# Minibinder substitutions against an Xre/MbcA/ParS-like antitoxin

The target is the antitoxin Xre/MbcA/ParS-like toxin-binding domain-containing protein from Micrococcaceae.

Target sequence: MSMISVGQAYRETSRMDIHTVARELNEALGPTLVAVLAGVRDRKLPGKWAKPDGVSPRHESERRLKTAHRVWRSLSQSTDAHIARSWFISLNPLLDETAPVEALNAGMDRAVLEAAAAYLADAHDI

Starting binder: MKKFKFTKKQKKKLKKAKKKGMSFDEFDDFIDDLDYDQLMSLIKHGFKNYEEFIEFILKILEE

Structure prediction before any mutation:
């Protein structure tokens, strides 16, 4: 049994097509939360992205989706789905007391990746 | 802070949950039903965990 690290999840997401990434995020976080983290106000866009031959997200949204997917894959391998989802919407001290989805909305992808890595490292103590 | 504007259906769900409590699955379903502005407002208010989220959502019905 192996744990997927944030680095390994990054490599896996880089090889997935963006429509599959969007579909998995919609299933994990719900389309409204995906819209928030992707920086789009139209909550119908995540559903359109999730179709195999659907609309592709713009570059900034694609980046945020890939970042979120890497984090979600890493967390969900280490914790249950409710805990992984709750992490995205709960205040994080490494993100200046903002939620990771808010930080992603603001374009702070690297900070979110680092916060996720720190969370996973601290999981041994809990 | 700005008032949260819930739909009639959302308010009905919250009134029911206030009497019975809200499970994490029910909370997730409620969050999925929010629009962008509702969800972003909750996220920006800031909560440490699901329990604080649920407590706050149930409390704002009283106002």
């Amino acid at each position: 049994m192996s744990m997927i690290s944030v680095g390994q999840a990054y490599r896996e997401t880089s090889r997935m097509d963006i429509h599959t990434v969007a579909r998995e995020l919609n299933e994990a976080l719900g389309p409204t939360l995906v819209a928030v983290l992707a920086g789009v106000r139209d909550r119908k866009l995540p559903g359109k992205w999730a179709k195999p031959d659907g609309v592709s997200p713009r570059h900034e949204s694609e980046r945020r989706l890939k970042t979120a997917h890497r984090v979600w894959r890493s967390l969900s391998q280490s914790t249950d789905a409710h805990i992984a989802r709750s992490w995205f919407i709960s205040l994080n001290p490494l993100l200046d007391e903002t939620a990771p989805v808010e930080a992603l909305n603001a374009g702070m992808d690297r900070a979110v990746l680092e916060a996720a890595a720190a969370y996973l490292a601290d999981a041994h103590d809990i | 802070m700005k008032k949260f504007k819930f739909t009639k259906k959302q308010k009905k769900k919250l009134k029911k949950a206030k009497k019975k409590g809200m499970s994490f699955d029910e909370f997730d379903d409620f969050i999925d039903d929010l629009d962008y502005d509702q969800l972003m407002s909750l996220i920006k208010h800031g909560f440490k965990n699901y329990e604080e989220f649920i407590e706050f959502i149930l409390k704002i019905l009283e106002e």

All structures and binding outcomes here are computed, not measured.

## Step 1: Asp35Glu, Phe47Tyr, Phe53Thr

For the binder with glutamate in place of Asp35, tyrosine in place of Phe47 and threonine in place of Phe53, predicted binding is worse than for the starting design, our baseline. Originally, Phe47 makes a backbone-to-backbone hydrogen bond with target Leu91, Phe53 rests against target Ile89, and Asp35 makes little contact. The variant cannot be placed reliably, so lost hydrophobic packing is only a possible explanation.

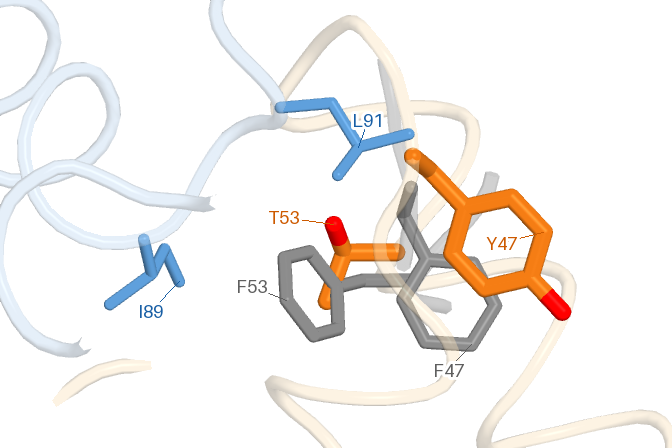
Phe47Tyr and Phe53Thr beside target Ile89 and Leu91, with old side chains gray, new ones orange and target residues blue. Throughout, dashed lines are the polar contacts of just the one model drawn; the discussion ignores those that don't recur across predictions.

## Step 2: Phe27Tyr, Leu34Ile, Met40Leu

Once tyrosine is introduced in place of Phe27, isoleucine in place of Leu34 and leucine in place of Met40, the modelled interaction weakens. Binder positions 27 and 50 lose their packing against target Ile89, position 34 loses backbone hydrogen bonds to target Thr32 and Arg43, and Leu40 only grazes target Val36. Even conservative substitutions seem able to loosen this fit.

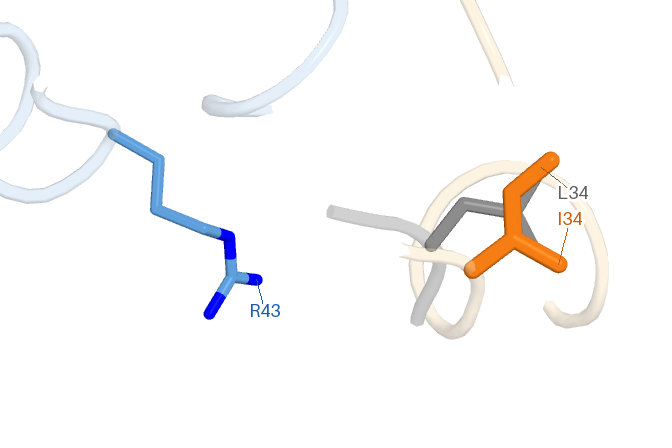
Leu34Ile beside target Arg43.

## Step 3: Asp25Thr, Asp32Asn, Leu39Pro, Tyr50Gly

With threonine in place of Asp25, asparagine in place of Asp32, proline in place of Leu39 and glycine in place of Tyr50, predicted binding comes out far weaker than the baseline's. No dependable pose emerges. Proline probably disrupts the helix where Leu39 meets target Thr32, Leu33 and Val36, while neutral asparagine cannot keep Asp32's salt bridge to target Arg85.

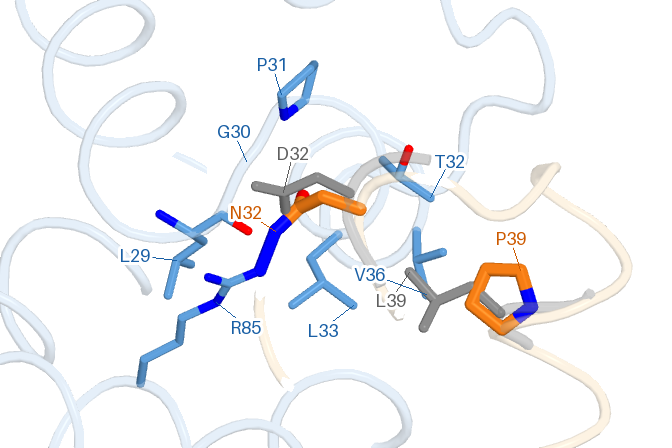
Asp32Asn and Leu39Pro near target Thr32, Leu33, Val36 and Arg85.

## Step 4: Phe24Pro, Tyr36Ala, Met40Arg, Phe53Leu

For the variant with proline in place of Phe24, alanine in place of Tyr36, arginine in place of Met40 and leucine in place of Phe53, the interface is predicted to bind better. All four enter the baseline.

Pro24 settles against target His82, and Arg40 hydrogen-bonds to the backbone of target Val40, despite the like charge of target Arg41 nearby. Ala36 keeps only the tyrosine's contact with that arginine. Binder Ile43 gains packing against target Ile89 and Glu102, while binder positions 50 and 53 disengage. The binder may be seating itself differently, but no single substitution can take the credit.

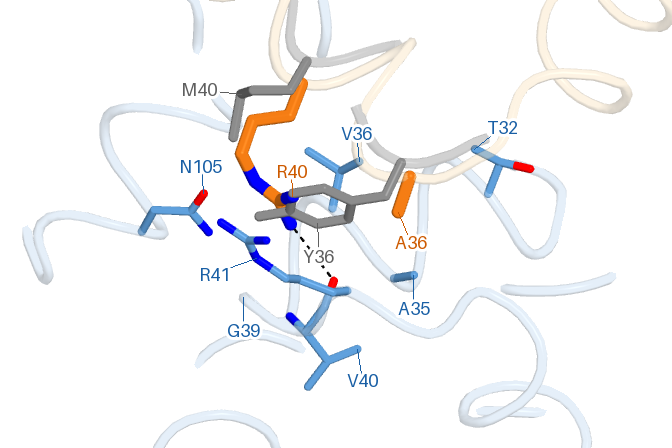
Tyr36Ala and Met40Arg near target Val36, Val40, Arg41 and Asn105.

## Step 5: Leu34Tyr, Arg40Tyr

Once tyrosine stands in place of both Leu34 and Arg40, the computed interaction weakens. Tyr34 preserves the backbone bond to target Thr32. Tyr40 lies against target Val36, Glu102 and Asn105 but gives up the arginine's hydrogen bond, and binder Ile43 leaves target Glu102. The added packing apparently does not repay these losses.

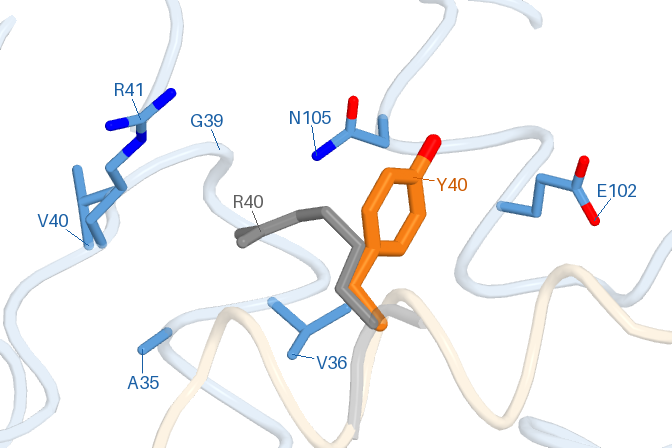
Arg40Tyr near target Val36, Val40, Glu102 and Asn105.

## Step 6: Asp28Glu, Asp32Glu, Arg40Met, Lys48Leu

With glutamate in place of both Asp28 and Asp32, methionine in place of Arg40 and leucine in place of Lys48, predicted binding falls far below the baseline's. Both aspartates form salt bridges with target Arg85, and Asp28 also hydrogen-bonds to target His82. Glutamate keeps the charge but may reach too far, a tentative reading given four substitutions and an uncertain pose.

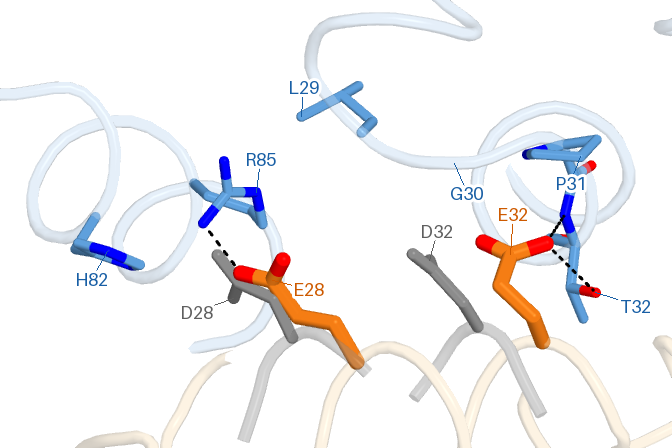
Asp28Glu and Asp32Glu near target Thr32, His82 and Arg85.

## Step 7: Asp25Glu, Ile31Thr, Ala36Tyr, Leu39Arg

For the variant with glutamate in place of Asp25, threonine in place of Ile31, tyrosine in place of Ala36 and arginine in place of Leu39, modelled binding is far worse. There is no trustworthy pose to inspect, but Arg39 is a natural suspect: it would push a charge against the target's hydrophobic Leu33 and Val36.

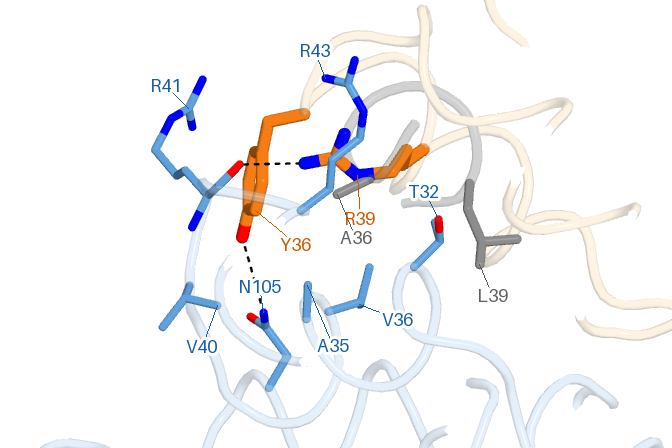
Leu39Arg and Ala36Tyr near target Thr32, Val36 and Arg41.

## Step 8: Asp32Ile, Leu34His, Ala36Trp

Once isoleucine is introduced in place of Asp32, histidine in place of Leu34 and tryptophan in place of Ala36, the predicted interaction weakens sharply. Isoleucine cannot form the salt bridge to target Arg85, and tryptophan may crowd the spot where alanine meets target Arg41. The variant's placement is too uncertain to confirm either explanation.

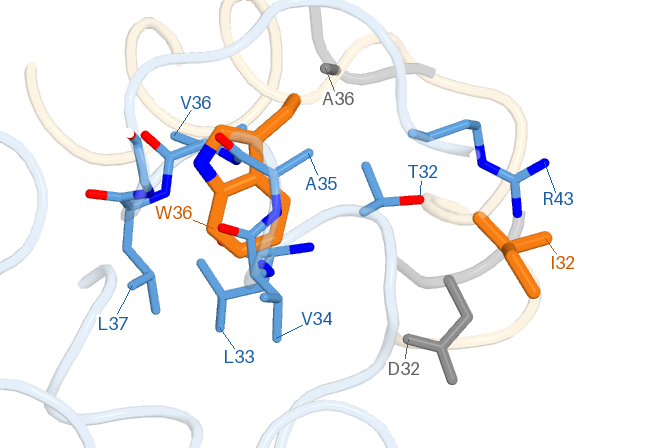
Ala36Trp and Asp32Ile, overlaid on the baseline pose, near target Thr32, Ala35, Val36 and Arg43.

## Step 9: Asp25Ser, Tyr50Arg

With serine in place of Asp25 and arginine in place of Tyr50, computed binding comes out stronger than the baseline's, and both are kept. Ser25 gives up a hydrogen bond to target His82. Arg50 only brushes target His82 and Ser86, where the tyrosine had no lasting contact. These contacts do not explain the gain.

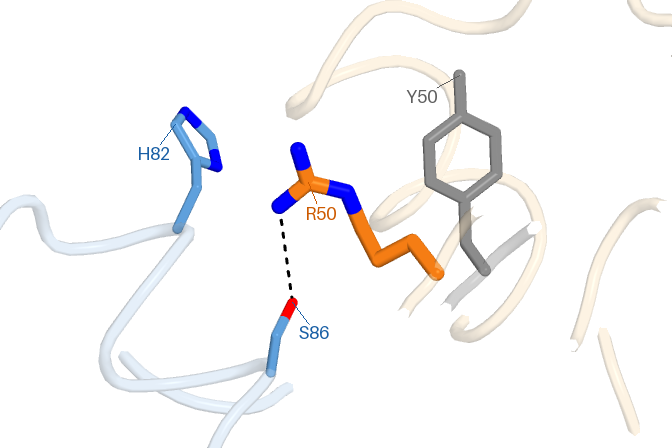
Tyr50Arg beside target His82 and Ser86.

## Step 10: Ser25Val, Ile43Gln

For the variant with valine in place of Ser25 and glutamine in place of Ile43, the interface is expected to bind far worse. In the baseline, Ser25 is peripheral, whereas Ile43 sits against target Ile89 and Glu102. A polar amide may be poorly tolerated beside that target isoleucine, though no reliable pose shows it.

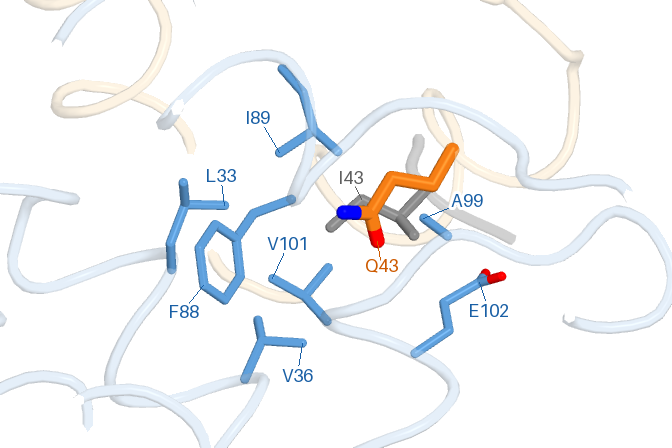
Ile43Gln near target Leu33, Ile89, Val101 and Glu102.

## Step 11: Ala36Tyr, Arg40Ile

Once tyrosine returns in place of Ala36, with isoleucine in place of Arg40, the modelled interaction weakens. Tyr36 again covers target Ala35, Val36, Val40 and Arg41. However, Ile40 loses the hydrogen bond to target Val40, and binder Asp32 loses its backbone bond to target Thr32. Broader aromatic contact again seems insufficient compensation.

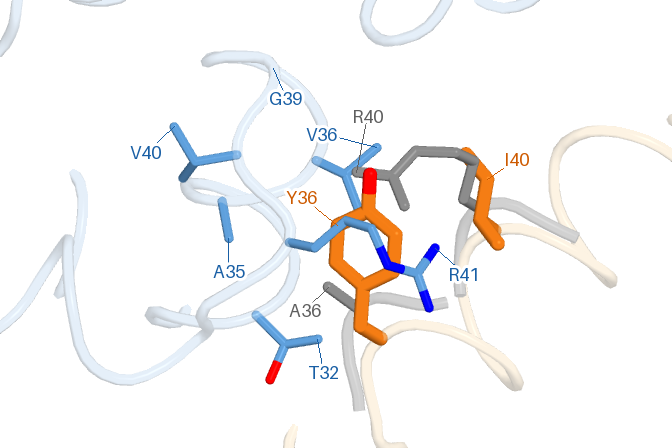
Ala36Tyr and Arg40Ile near target Ala35, Val36, Val40 and Arg41.

## Step 12: Ile43Ala, Lys44Glu, Asn49Met

With alanine in place of Ile43, glutamate in place of Lys44 and methionine in place of Asn49, predicted binding comes out weaker than the baseline's. Ala43 only skims the surface around target Ile89, and Met49 finds no stable partner. Glu44 gains a backbone hydrogen bond to target Glu102 but brings two negative charges together, which probably carries a cost.

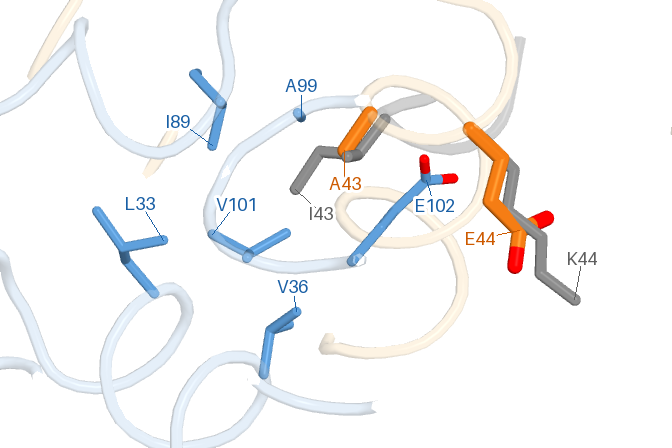
Ile43Ala and Lys44Glu near target Ile89, Ala99, Val101 and Glu102.

## Step 13: Ile43Ala, Phe47Gly, Lys48Arg

For the variant with alanine in place of Ile43, glycine in place of Phe47 and arginine in place of Lys48, predicted binding is better. All three join the baseline.

Arg48 forms a salt bridge to target Glu97 that the lysine lacked, and Gly47 keeps the backbone bond to target Leu91 without a ring. Binder Ala43, Leu39 and Leu53 all engage target Ile89, although binder Arg40 releases target Val36 and Val40. Ala43 also appears in step 12, so the accompanying substitutions seem to decide the difference.

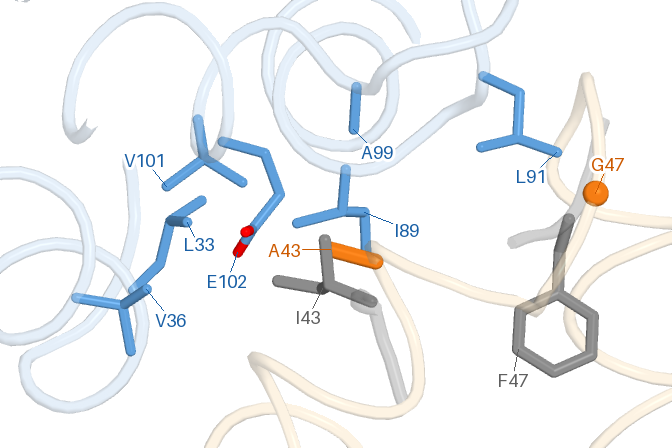
Ile43Ala and Phe47Gly near target Ile89, Leu91 and Glu102.

## Step 14: Lys44Asn, Asn49Leu

Once asparagine is introduced in place of Lys44 and leucine in place of Asn49, the computed interaction weakens. Asn44 hydrogen-bonds to target Glu102, while position 49 remains at the fringe of target Ser90. Losing the positive charge beside that glutamate may outweigh the new bond.

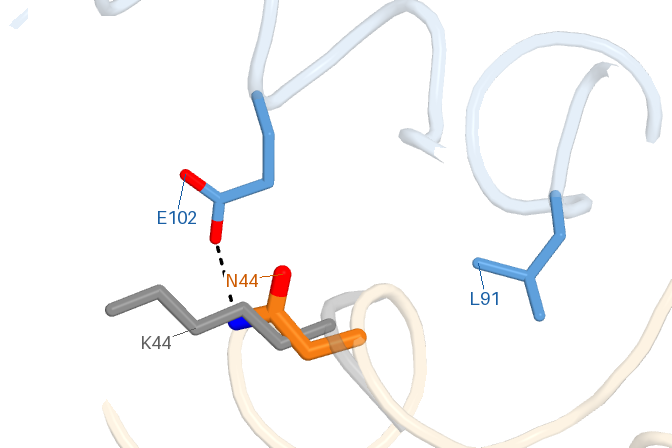
Lys44Asn near target Leu91 and Glu102.

## Step 15: Pro24Asn, Phe27Trp, Asp32Tyr, Asp33Phe

With asparagine in place of Pro24, tryptophan in place of Phe27, tyrosine in place of Asp32 and phenylalanine in place of Asp33, predicted binding comes out far weaker than the baseline's. Asn24 and Trp27 trade packing for hydrogen bonds to target Asp80 and Ser86, respectively. Tyr32 lies against target Arg85 without a salt bridge, and backbone bonds from binder positions 32 and 34 disappear. Dismantling this polar network plausibly contributes to the loss.

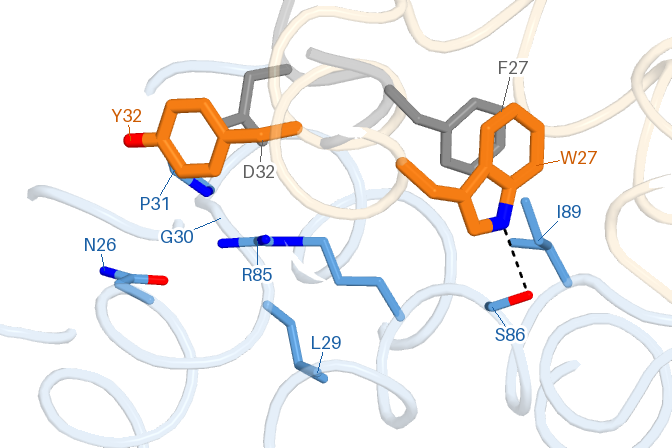
Asp32Tyr and Phe27Trp near target Pro31, Arg85, Ser86 and Ile89.

## Step 16: Lys44Arg, Ile57Leu, Leu61Tyr

For the variant with arginine in place of Lys44, leucine in place of Ile57 and tyrosine in place of Leu61, modelled binding is better, and all three are kept. Arg44 retains the packing against target Glu102 and adds a salt bridge. That is the likeliest explanation, although Leu57 and Tyr61, which make no persistent target contact, could act through the binder's fold.

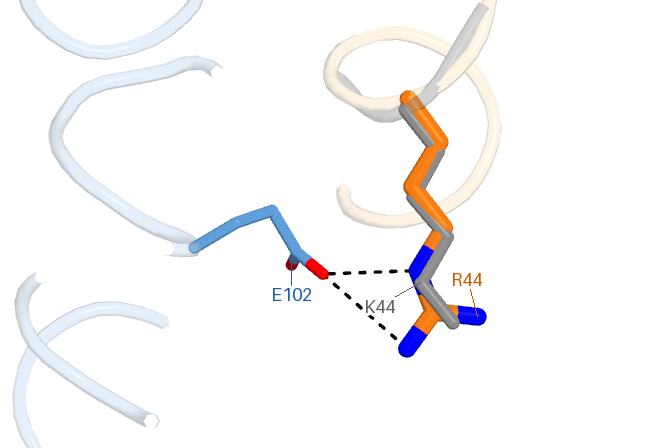
Lys44Arg beside target Glu102.

## The final design

Step 16 gives the best design overall, predicted to bind far better than the starting one and with a confidently modelled interface. It carries Pro24, Ser25, Ala36, Arg40, Ala43, Arg44, Gly47, Arg48, Arg50, Leu53, Leu57 and Tyr61.

Final binder: MKKFKFTKKQKKKLKKAKKKGMSPSEFDDFIDDLDADQLRSLARHGGRNREELIEFLLKIYEE

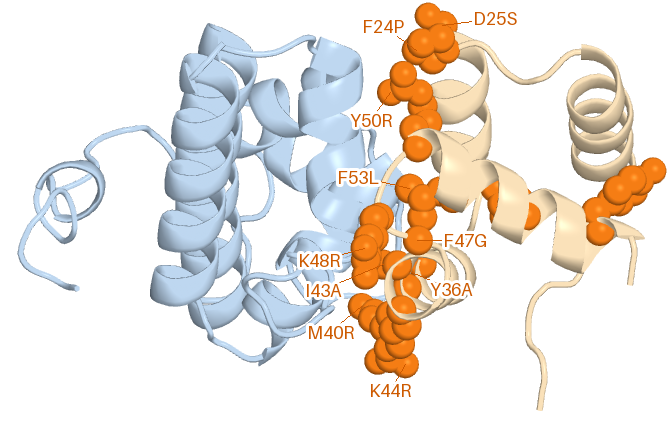
The final complex, with the target pale blue, the binder pale orange and side chains that differ from the start as orange spheres.

## What this target wants from a binder

The predictions favor a hydrophobic center, with binder Phe27, Leu39, Ala43 and Leu53 around target Ile89, and Leu39 also covering target Leu33 and Val36. Around it they favor complementary charges. Binder Asp28 and Asp32 pair with target Arg85, and binder Asp37 with target Arg41. Binder Arg48 pairs with target Glu97, and in the final model both Arg40 and Arg44 of the binder reach target Glu102.

Backbone hydrogen bonds tie binder positions 32 to 34 to the target's Thr32 and Arg43 patch, and position 47 to target Leu91. Small residues suffice at binder positions 36, 43 and 47.

The predictions disfavor replacing the binder's Asp28 or Asp32, proline or arginine at 39, glutamine at 43, and losing the positive charge at 44. Extra aromatic bulk at 36 or 40 shows no benefit. Because every step combines substitutions, each of these preferences remains an inference.